A nanobody on the helices of a TfoX/Sxy protein

The surface this nanobody covered was almost entirely helical. It ran from small and greasy side chains (alanines, leucines and a methionine) into a charged stretch of glutamates and arginines. It belonged to a TfoX/Sxy family protein from Pokkaliibacter, and the sequence used may be just one domain. Every complex here was modeled and every binding outcome predicted, with nothing measured.

Target: MALLPNLGPKSAALLAAIGITQAEQIAELGAVGVYHRLEQAGMKVSLNLLWAMAAGLQQRHWTALTASEKARLLMELEEWREWQRMSHAAADSGDT

Starting nanobody: EVQLVESGGGLVQAGGSLRLSCVASGIIFKSRLNAWYRQPPGNERDWVATIARGTILIADSVKGRFTVSRDNAKNTLYLQMNSLEPEDTATYYCWDFRNRIWGQGTLVTVSS

Co-folded model of the target and the binder:
């Protein structure tokens, strides 16, 4: 069954591969957090999946997202990526 | 040491075109999230356009009239503004997300 509006069987399979099988998991992490986990797992996913999850959490069709909303999602994604880089650098240095 | 410098602003008649430039030093624009914002006189700074990771987003109010691009060889971000309207009058700012750095801005005035 569909996890959220806008998500089909292919998207559901990708999410299941990283342990995401419930809509509540997507709501808790947020669309951007889930998208970033897919990236970290090496999945080749388009930004359309990010739009689909973000809109689906609001019960909206993904084409209804405005350019401004998409710009905010991309900035949030860069925050996750930046956080990942800082965590990687800390682990490499051996410091806390 | 990180610096963004905008240029290309000025006075233009409605219907005209301008190309704004933002030259970066101390950072490399390649693949980074960069954006253009504008601040109309007496108002808040508004988002105009974003370029990141092969993705371009343009604010609905200027879609079809404005485009954003990046020249990695020159480390320069561009905003091409066509079919300008008096409502486009603002100080235009270049922004780098990673360093949270704004440029000084370049004033665009569109006369009717």
């Amino acid at each position: 069954m569909a996890l959220l509006p806008n998500l089909g069987p292919k998207s559901a399979a990708l999410l299941a591969a990283i342990g995401i099988t419930q809509a509540e998991q997507i709501a808790e992490l947020g669309a951007v957090g889930v998208y970033h986990r897919l990236e970290q797992a090496g999945m080749k996913v388009s930004l359309n999946l990010l739009w689909a999850m973000a809109a689906g959490l609001q019960q909206r069709h993904w084409t209804a997202l405005t350019a401004s909303e998409k710009a905010r999602l991309l900035m949030e994604l860069e925050e996750w990526r930046e956080w990942q880089r800082m965590s990687h650098a800390a682990a490499d240095s051996g410091d806390t | 040491e990180v610096q963004l410098v905008e240029s290309g602003g000025g006075l233009v008649q409605a219907g005209g075109s301008l190309r704004l430039s933002c030259v970066a030093s101390g950072i490399i624009f390649k693949s980074r999230l960069n954006a253009w914002y504008r601040q109309p006189p007496g108002n808040e700074r508004d988002w105009v356009a974003t370029i990141a990771r092969g993705t371009i987003l343009i604010a609905d109010s200027v879609k079809g009239r404005f485009t954003v691009s990046r020249d990695n060889a020159k480390n320069t971000l561009y905003l091409q503004m066509n079919s300008l309207e008096p409502e486009d009058t603002a100080t235009y700012y270049c922004w780098d997300f990673r360093n949270r750095i704004w440029g000084q801005g370049t004033l665009v005035t569109v006369s009717s």

Residues are numbered sequentially along each chain, without an antibody numbering scheme. All mutations were in the nanobody, and each variant was built from and compared with the best design so far, initially the starting sequence.

The first variant was Leu33→Val/Leu57→Tyr/Phe97→Tyr. Leu33, in CDR1, had rested on target Leu74, Met75 and Glu78; Leu57, in CDR2, on target Lys70, Ala71 and Leu74; and Phe97, in CDR3, on target Met75, Glu78 and Glu79. Predicted binding was far weaker. No reliable complex emerged, perhaps because three hydrophobic contacts had been reshaped at once.

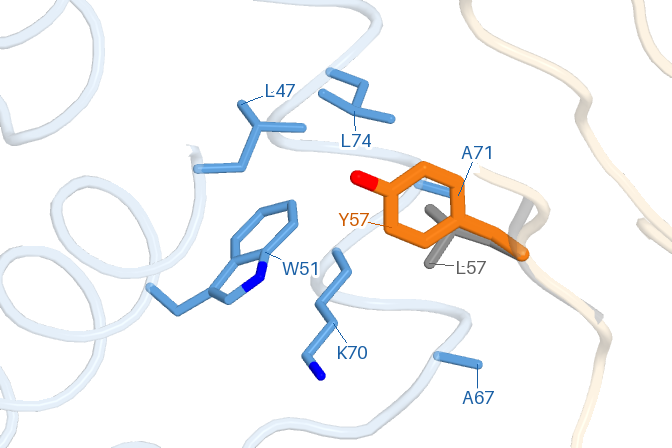
Leu57→Tyr overlaid on the earlier pose near target Lys70, Ala71 and Leu74, with the old side chain gray, the new one orange and target residues blue. Here and below, any dashes link polar atoms that lie close in one sampled model; the text goes by what most predictions agree on, which may be fewer bonds.

Leu57→Glu/Phe97→Leu changed the residue lying on target Ala71 and the ring covering target Met75. It was predicted to bind much worse, and its position on the target was uncertain. A charge is costly to bury against nonpolar surface, which made Glu57 a plausible cause, though the mutations were not separated.

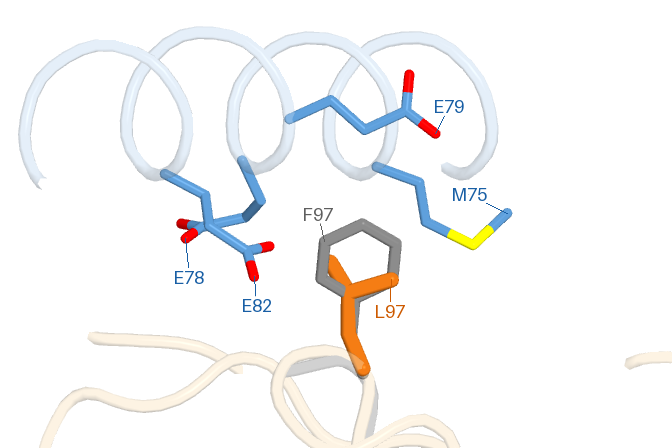
Phe97→Leu overlaid on the earlier pose, with target Met75, Glu78 and Glu79.

Thr55→Tyr/Arg100→Tyr replaced a CDR2 threonine that sat against target Leu47 and Leu74 and a CDR3 arginine that grazed target Glu79 and Glu82. The pair was predicted to be very harmful. With no dependable model of the complex, both crowding at 55 and the loss of positive charge at 100 remained possible reasons.

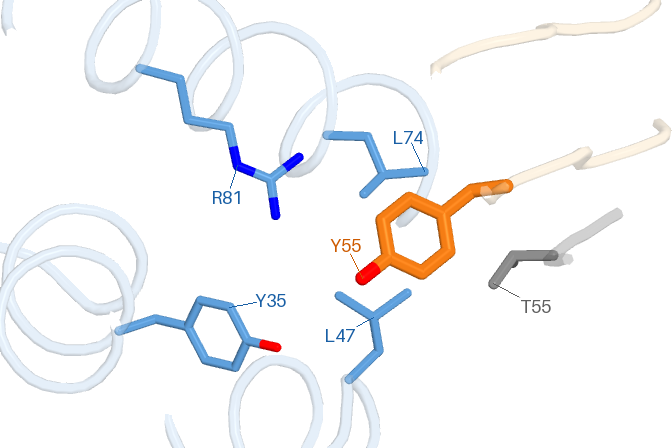
Thr55→Tyr with target Leu47, Leu74 and Arg81.

In Thr50→Phe/Arg98→Tyr, the CDR2 threonine had only brushed target Ala71, while the CDR3 arginine had been near the like charge of target Arg85. Predicted binding fell sharply, and the nanobody found no convincing placement. Any relief of repulsion may have been outweighed by the difficulty of fitting two rings.

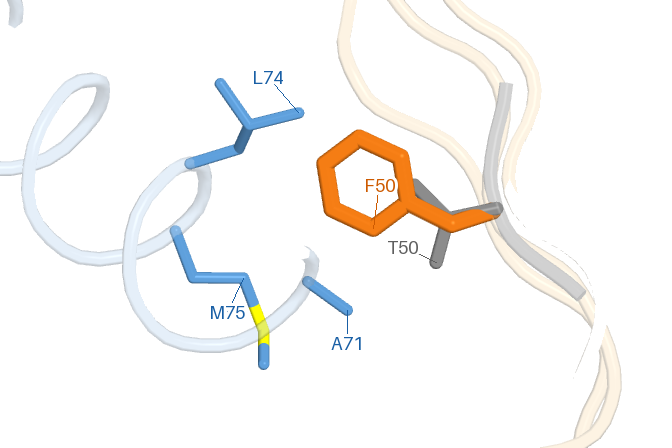
Thr50→Phe with target Ala71, Leu74 and Met75.

Leu57→Gln/Arg98→Trp altered the same arginine beside target Arg85, along with the leucine on target Lys70, Ala71 and Leu74. This variant was predicted to bind far worse and gave no trustworthy complex. Glutamine may have been too polar to replace leucine, although the tryptophan could also have been responsible.

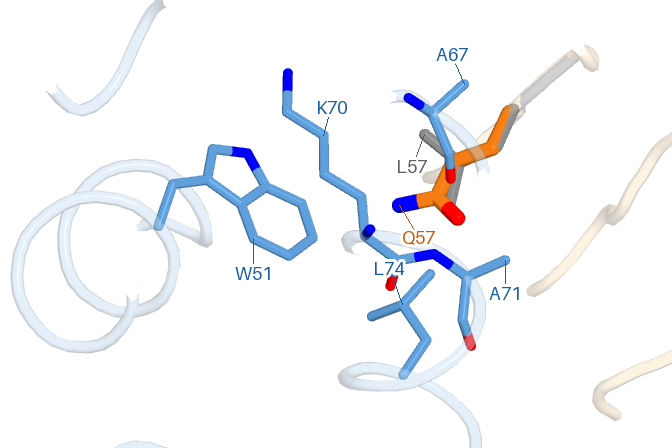
Leu57→Gln overlaid on the earlier pose, with target Lys70, Ala71 and Leu74.

Leu33→Pro/Phe97→Asn changed two residues that both touched target Met75 and Glu78. Predicted binding was much weaker, with no well-defined pose. Proline restricts the backbone and lacks an amide hydrogen, so it may have distorted CDR1 as well as removing the leucine's contacts.

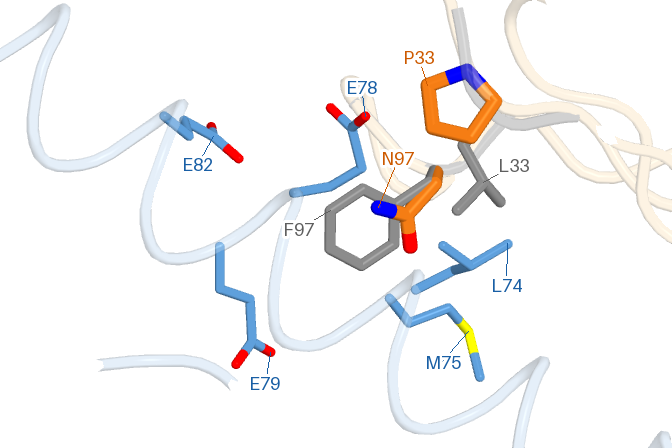
Phe97→Asn and Leu33→Pro overlaid on the earlier pose, with target Leu74, Met75, Glu78 and Glu79.

Leu33→Phe/Leu57→Ala enlarged one of the leucines flanking target Leu74 and shrank the other. The combination was predicted to be very harmful, and the binding mode was left unresolved. Both new residues were nonpolar, suggesting that shape mattered here as well as greasiness.

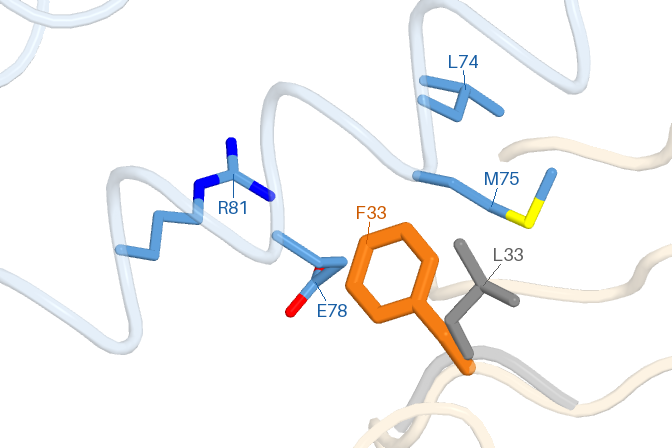
Leu33→Phe overlaid on the earlier pose, with target Leu74, Met75 and Glu78.

Phe97→Asn/Arg100→Lys replaced the ring on target Met75, Glu78 and Glu79 and the arginine at the fringe of target Glu79 and Glu82. It was predicted to bind better and became the best design so far. Lys100 formed a salt bridge with target Glu79, while Asn97 held only target Met75, and the nanobody's Trp95 largely withdrew from that methionine. The charge pair may have more than repaid the lost packing. Since Asn97 was tolerated here, Pro33 looked the likelier problem in the earlier pairing.

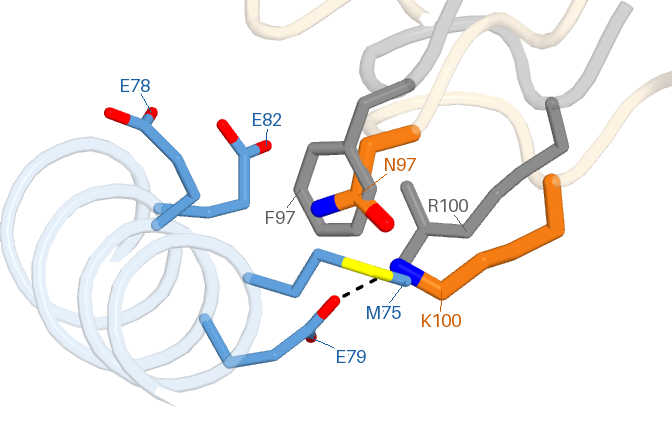
Phe97→Asn and Arg100→Lys with target Met75, Glu78, Glu79 and Glu82.

Ala52→Leu/Thr55→Ile changed two CDR2 residues, an alanine with no consistent target contact and the threonine on target Leu47 and Leu74. Predicted binding was stronger, and both mutations were carried forward. Leu52 reached target Glu78, whose side-chain carbons offer some nonpolar surface, and Ile55 kept target Leu47 but not Leu74. The added hydrophobic bulk probably filled space at the interface, though neither mutation could be credited alone.

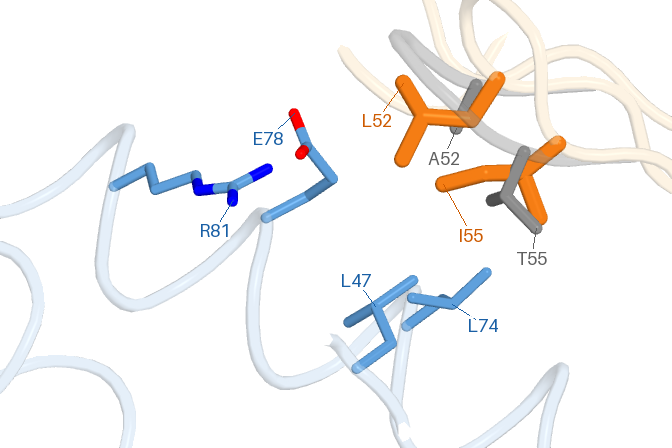
Thr55→Ile and Ala52→Leu with target Leu47, Leu74 and Glu78.

Leu52→Thr/Leu57→Phe/Trp95→Lys involved the leucine on target Glu78, the leucine over target Ala71 and a CDR3 tryptophan now just skimming target Met75. The variant was predicted to bind much worse, without a credible pose. It had traded two nonpolar residues for polar ones and put a ring at 57, and any of these could have upset the fit.

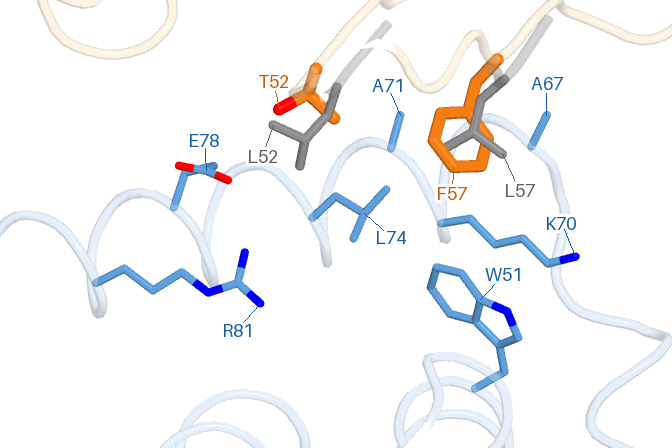
Leu57→Phe and Leu52→Thr with target Ala71, Leu74 and Glu78.

Ile28→Ser/Phe29→Leu changed two CDR1 residues that made no lasting contact with the target. It was predicted to be harmless but no improvement, and was not kept. The new side chains also stayed clear of the target, which probably explained the neutral result. The nanobody's Arg32 came near target Arg85, with little apparent cost.

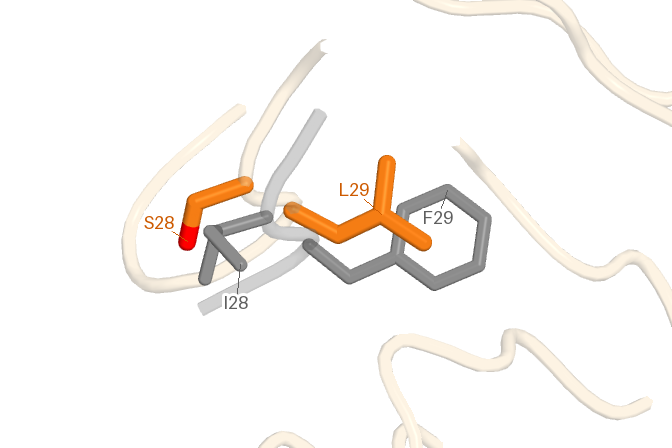
Ile28→Ser and Phe29→Leu, with no target residue close enough to be drawn.

Leu57→Phe/Arg98→Met replaced the leucine on target Lys70, Ala71 and Leu74 and an arginine that, while still near target Arg85, now formed a salt bridge with target Glu82. Predicted binding was far weaker, and no reliable complex was found. Methionine could not preserve the bridge, and phenylalanine may have been too bulky.

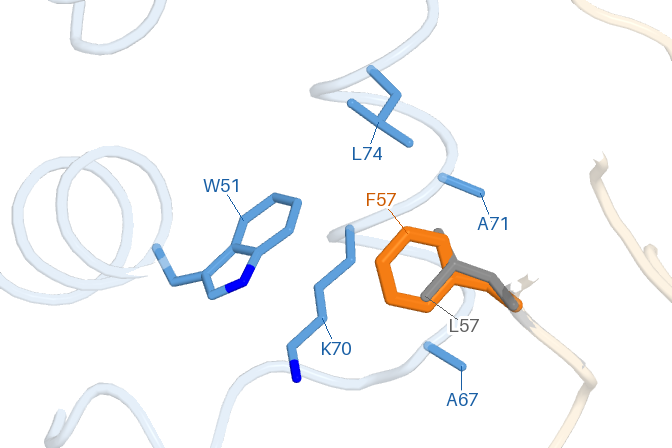
Leu57→Phe with target Lys70, Ala71 and Leu74.

Leu57→Glu/Asn97→Ile changed the leucine over target Ala71 and the asparagine on target Met75. It was predicted to be very harmful, leaving the pose in doubt. Isoleucine would ordinarily suit a methionine neighbor, so suspicion again fell on the charge at 57.

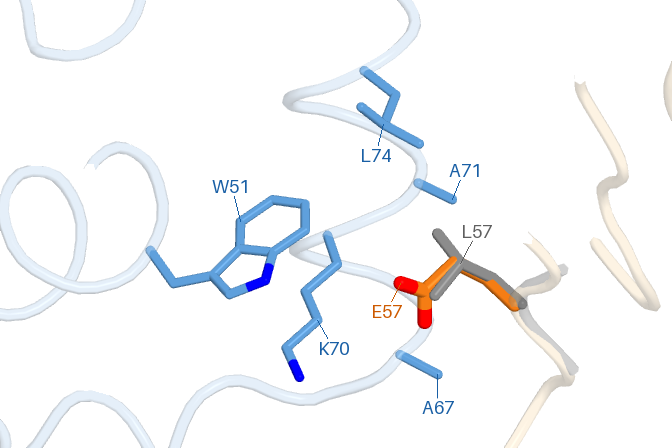
Leu57→Glu overlaid on the earlier pose, with target Lys70, Ala71 and Leu74.

Leu57→Trp/Arg98→Asp put the largest side chain at the contact with target Ala71 and reversed the charge of the residue paired with target Glu82. The variant was predicted to bind far worse and did not settle convincingly on the target. Aspartate might attract target Arg85, but would be expected to repel Glu82, and the tryptophan may not have fitted.

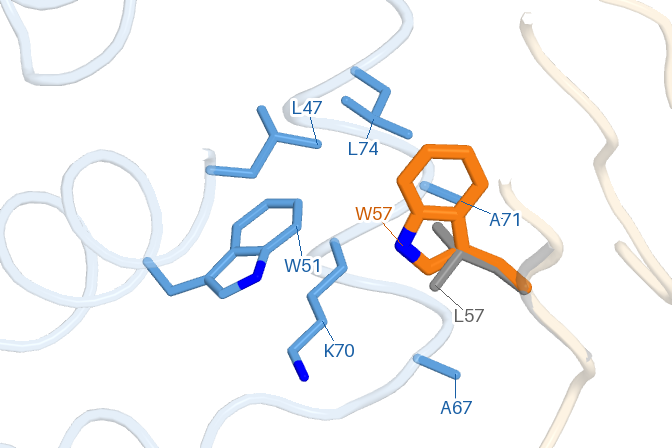
Leu57→Trp overlaid on the earlier pose, with target Lys70, Ala71 and Leu74.

Thr50→Ser/Leu52→Asp/Leu57→Phe altered three CDR2 residues: the threonine brushing target Ala71, the leucine on target Glu78 and the leucine on target Lys70, Ala71 and Leu74. Predicted binding was much weaker, with no secure placement. Asp52 would have set one negative charge beside another, and Phe57 had appeared in two other poor variants, so there were at least two plausible causes.

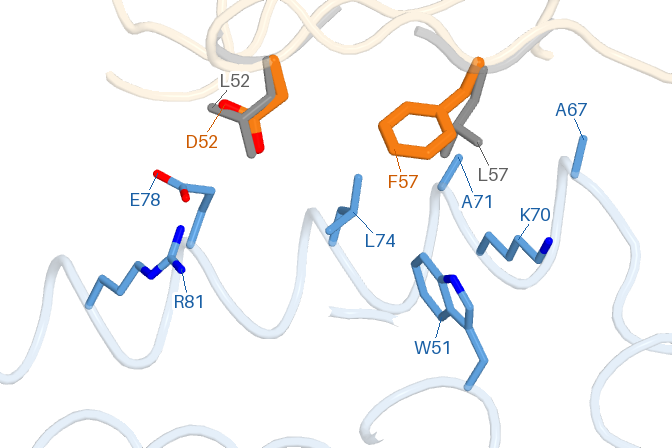
Leu57→Phe and Leu52→Asp overlaid on the earlier pose, with target Ala71, Leu74 and Glu78.

Leu52→Phe/Ile55→Leu made nonpolar swaps at the contacts with target Glu78 and Leu47, respectively. It was predicted to bind worse. Phe52 touched both target Leu74 and Glu78, but Leu55 only grazed target Leu47, Trp51 and Leu74. The nanobody's Leu57 also lost target Leu74, and its Arg98 lost the bridge to target Glu82, suggesting that the new shapes had shifted the wider interface.

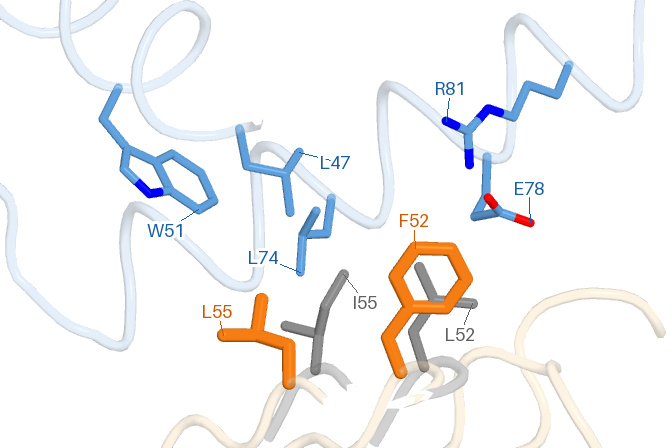
Leu52→Phe and Ile55→Leu with target Leu47, Trp51, Leu74 and Glu78.

Ser31→Gly/Asn97→Leu/Asn99→Asp changed the asparagine on target Met75 and two residues, in CDR1 and CDR3, with no regular target contact. Predicted binding was stronger, making this the best design so far. Leu97 spanned target Met75, Glu78 and Glu79, Gly31 lightly touched target Glu78, and Asp99 remained out of contact. The nanobody's Leu52 and Ile55 both gained target Leu74. Fuller hydrophobic packing was a likely reason, though the three mutations were not tested apart. Leu97 being tolerated also pointed to Glu57 as the trouble when those two were paired.

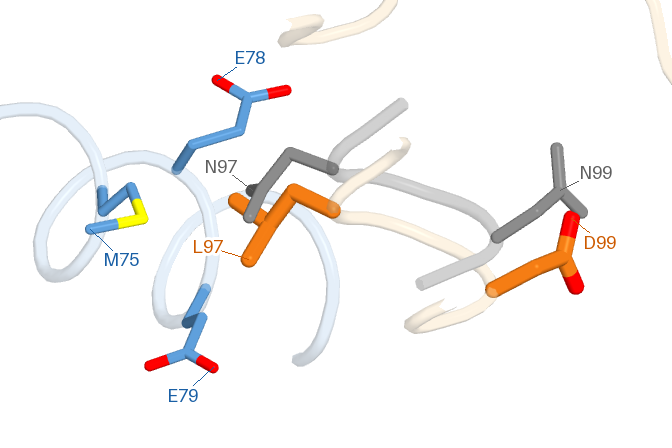
Asn97→Leu and Asn99→Asp with target Met75, Glu78 and Glu79.

Ile55→Met/Leu97→Met replaced the isoleucine on target Leu47 and Leu74 and the leucine on target Met75, Glu78 and Glu79. The pair was predicted to be harmful. Both methionines touched the same target residues as their predecessors, so the contacts did not explain the result. Methionine's greater flexibility may have made it costlier to hold in place.

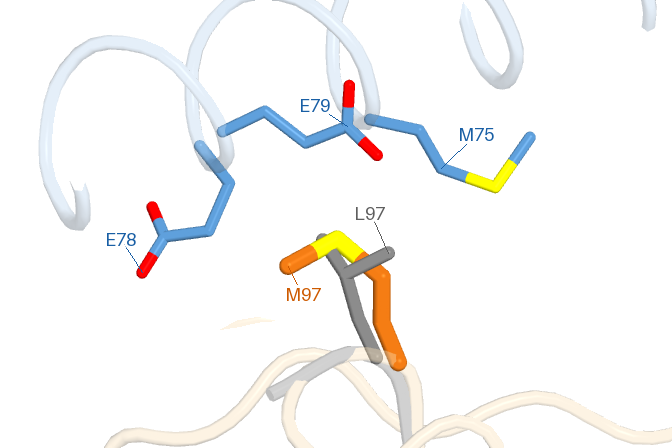
Leu97→Met with target Met75, Glu78 and Glu79.

The best design overall therefore differed from the start by Ser31→Gly/Ala52→Leu/Thr55→Ile/Phe97→Leu/Asn99→Asp/Arg100→Lys. It was predicted to bind far better than the starting nanobody, with moderate confidence in the modeled interface.

Final nanobody: EVQLVESGGGLVQAGGSLRLSCVASGIIFKGRLNAWYRQPPGNERDWVATILRGIILIADSVKGRFTVSRDNAKNTLYLQMNSLEPEDTATYYCWDLRDKIWGQGTLVTVSS

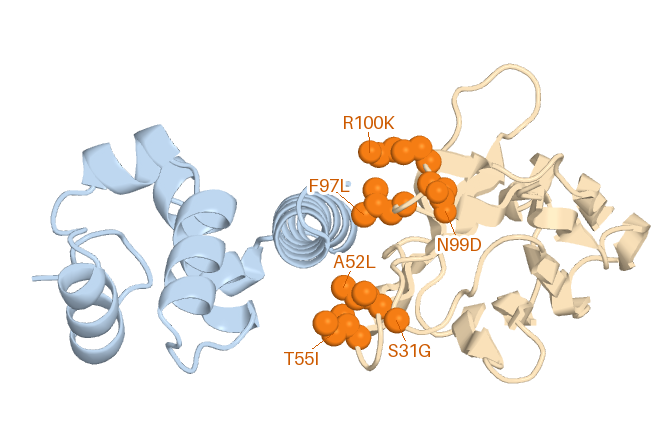
The whole final complex, with the target pale blue, the nanobody pale orange and the side chains that differ from the start as orange spheres.

For this target, the predictions favored branched, medium-sized hydrophobic side chains over the nonpolar patch. The nanobody's Leu33, Leu52 and Ile55 gathered around target Leu74, with Ile55 also reaching target Leu47. Its Leu97 joined Leu33 on target Met75 and Glu78, its Leu57 covered target Lys70 and Ala71, and its framework Trp47, never mutated, lay on target Ala67, Ser68 and Ala71. Along the charged stretch, the predictions favored positive residues, with the nanobody's Arg53, Arg98 and Lys100 bridging to target Glu78, Glu82 and Glu79, respectively, despite the nearby target Arg81 and Arg85.

The predictions argued against replacing the nanobody's Leu33, Leu57 or Arg98, since every variant that did so fared far worse, although always with another mutation present. They also disfavored variants with new aromatic rings in CDR2, polar or acidic replacements for Leu52, or methionines together at 55 and 97. What they favored was a close-fitting aliphatic patch with positive charges placed to meet the target's glutamates.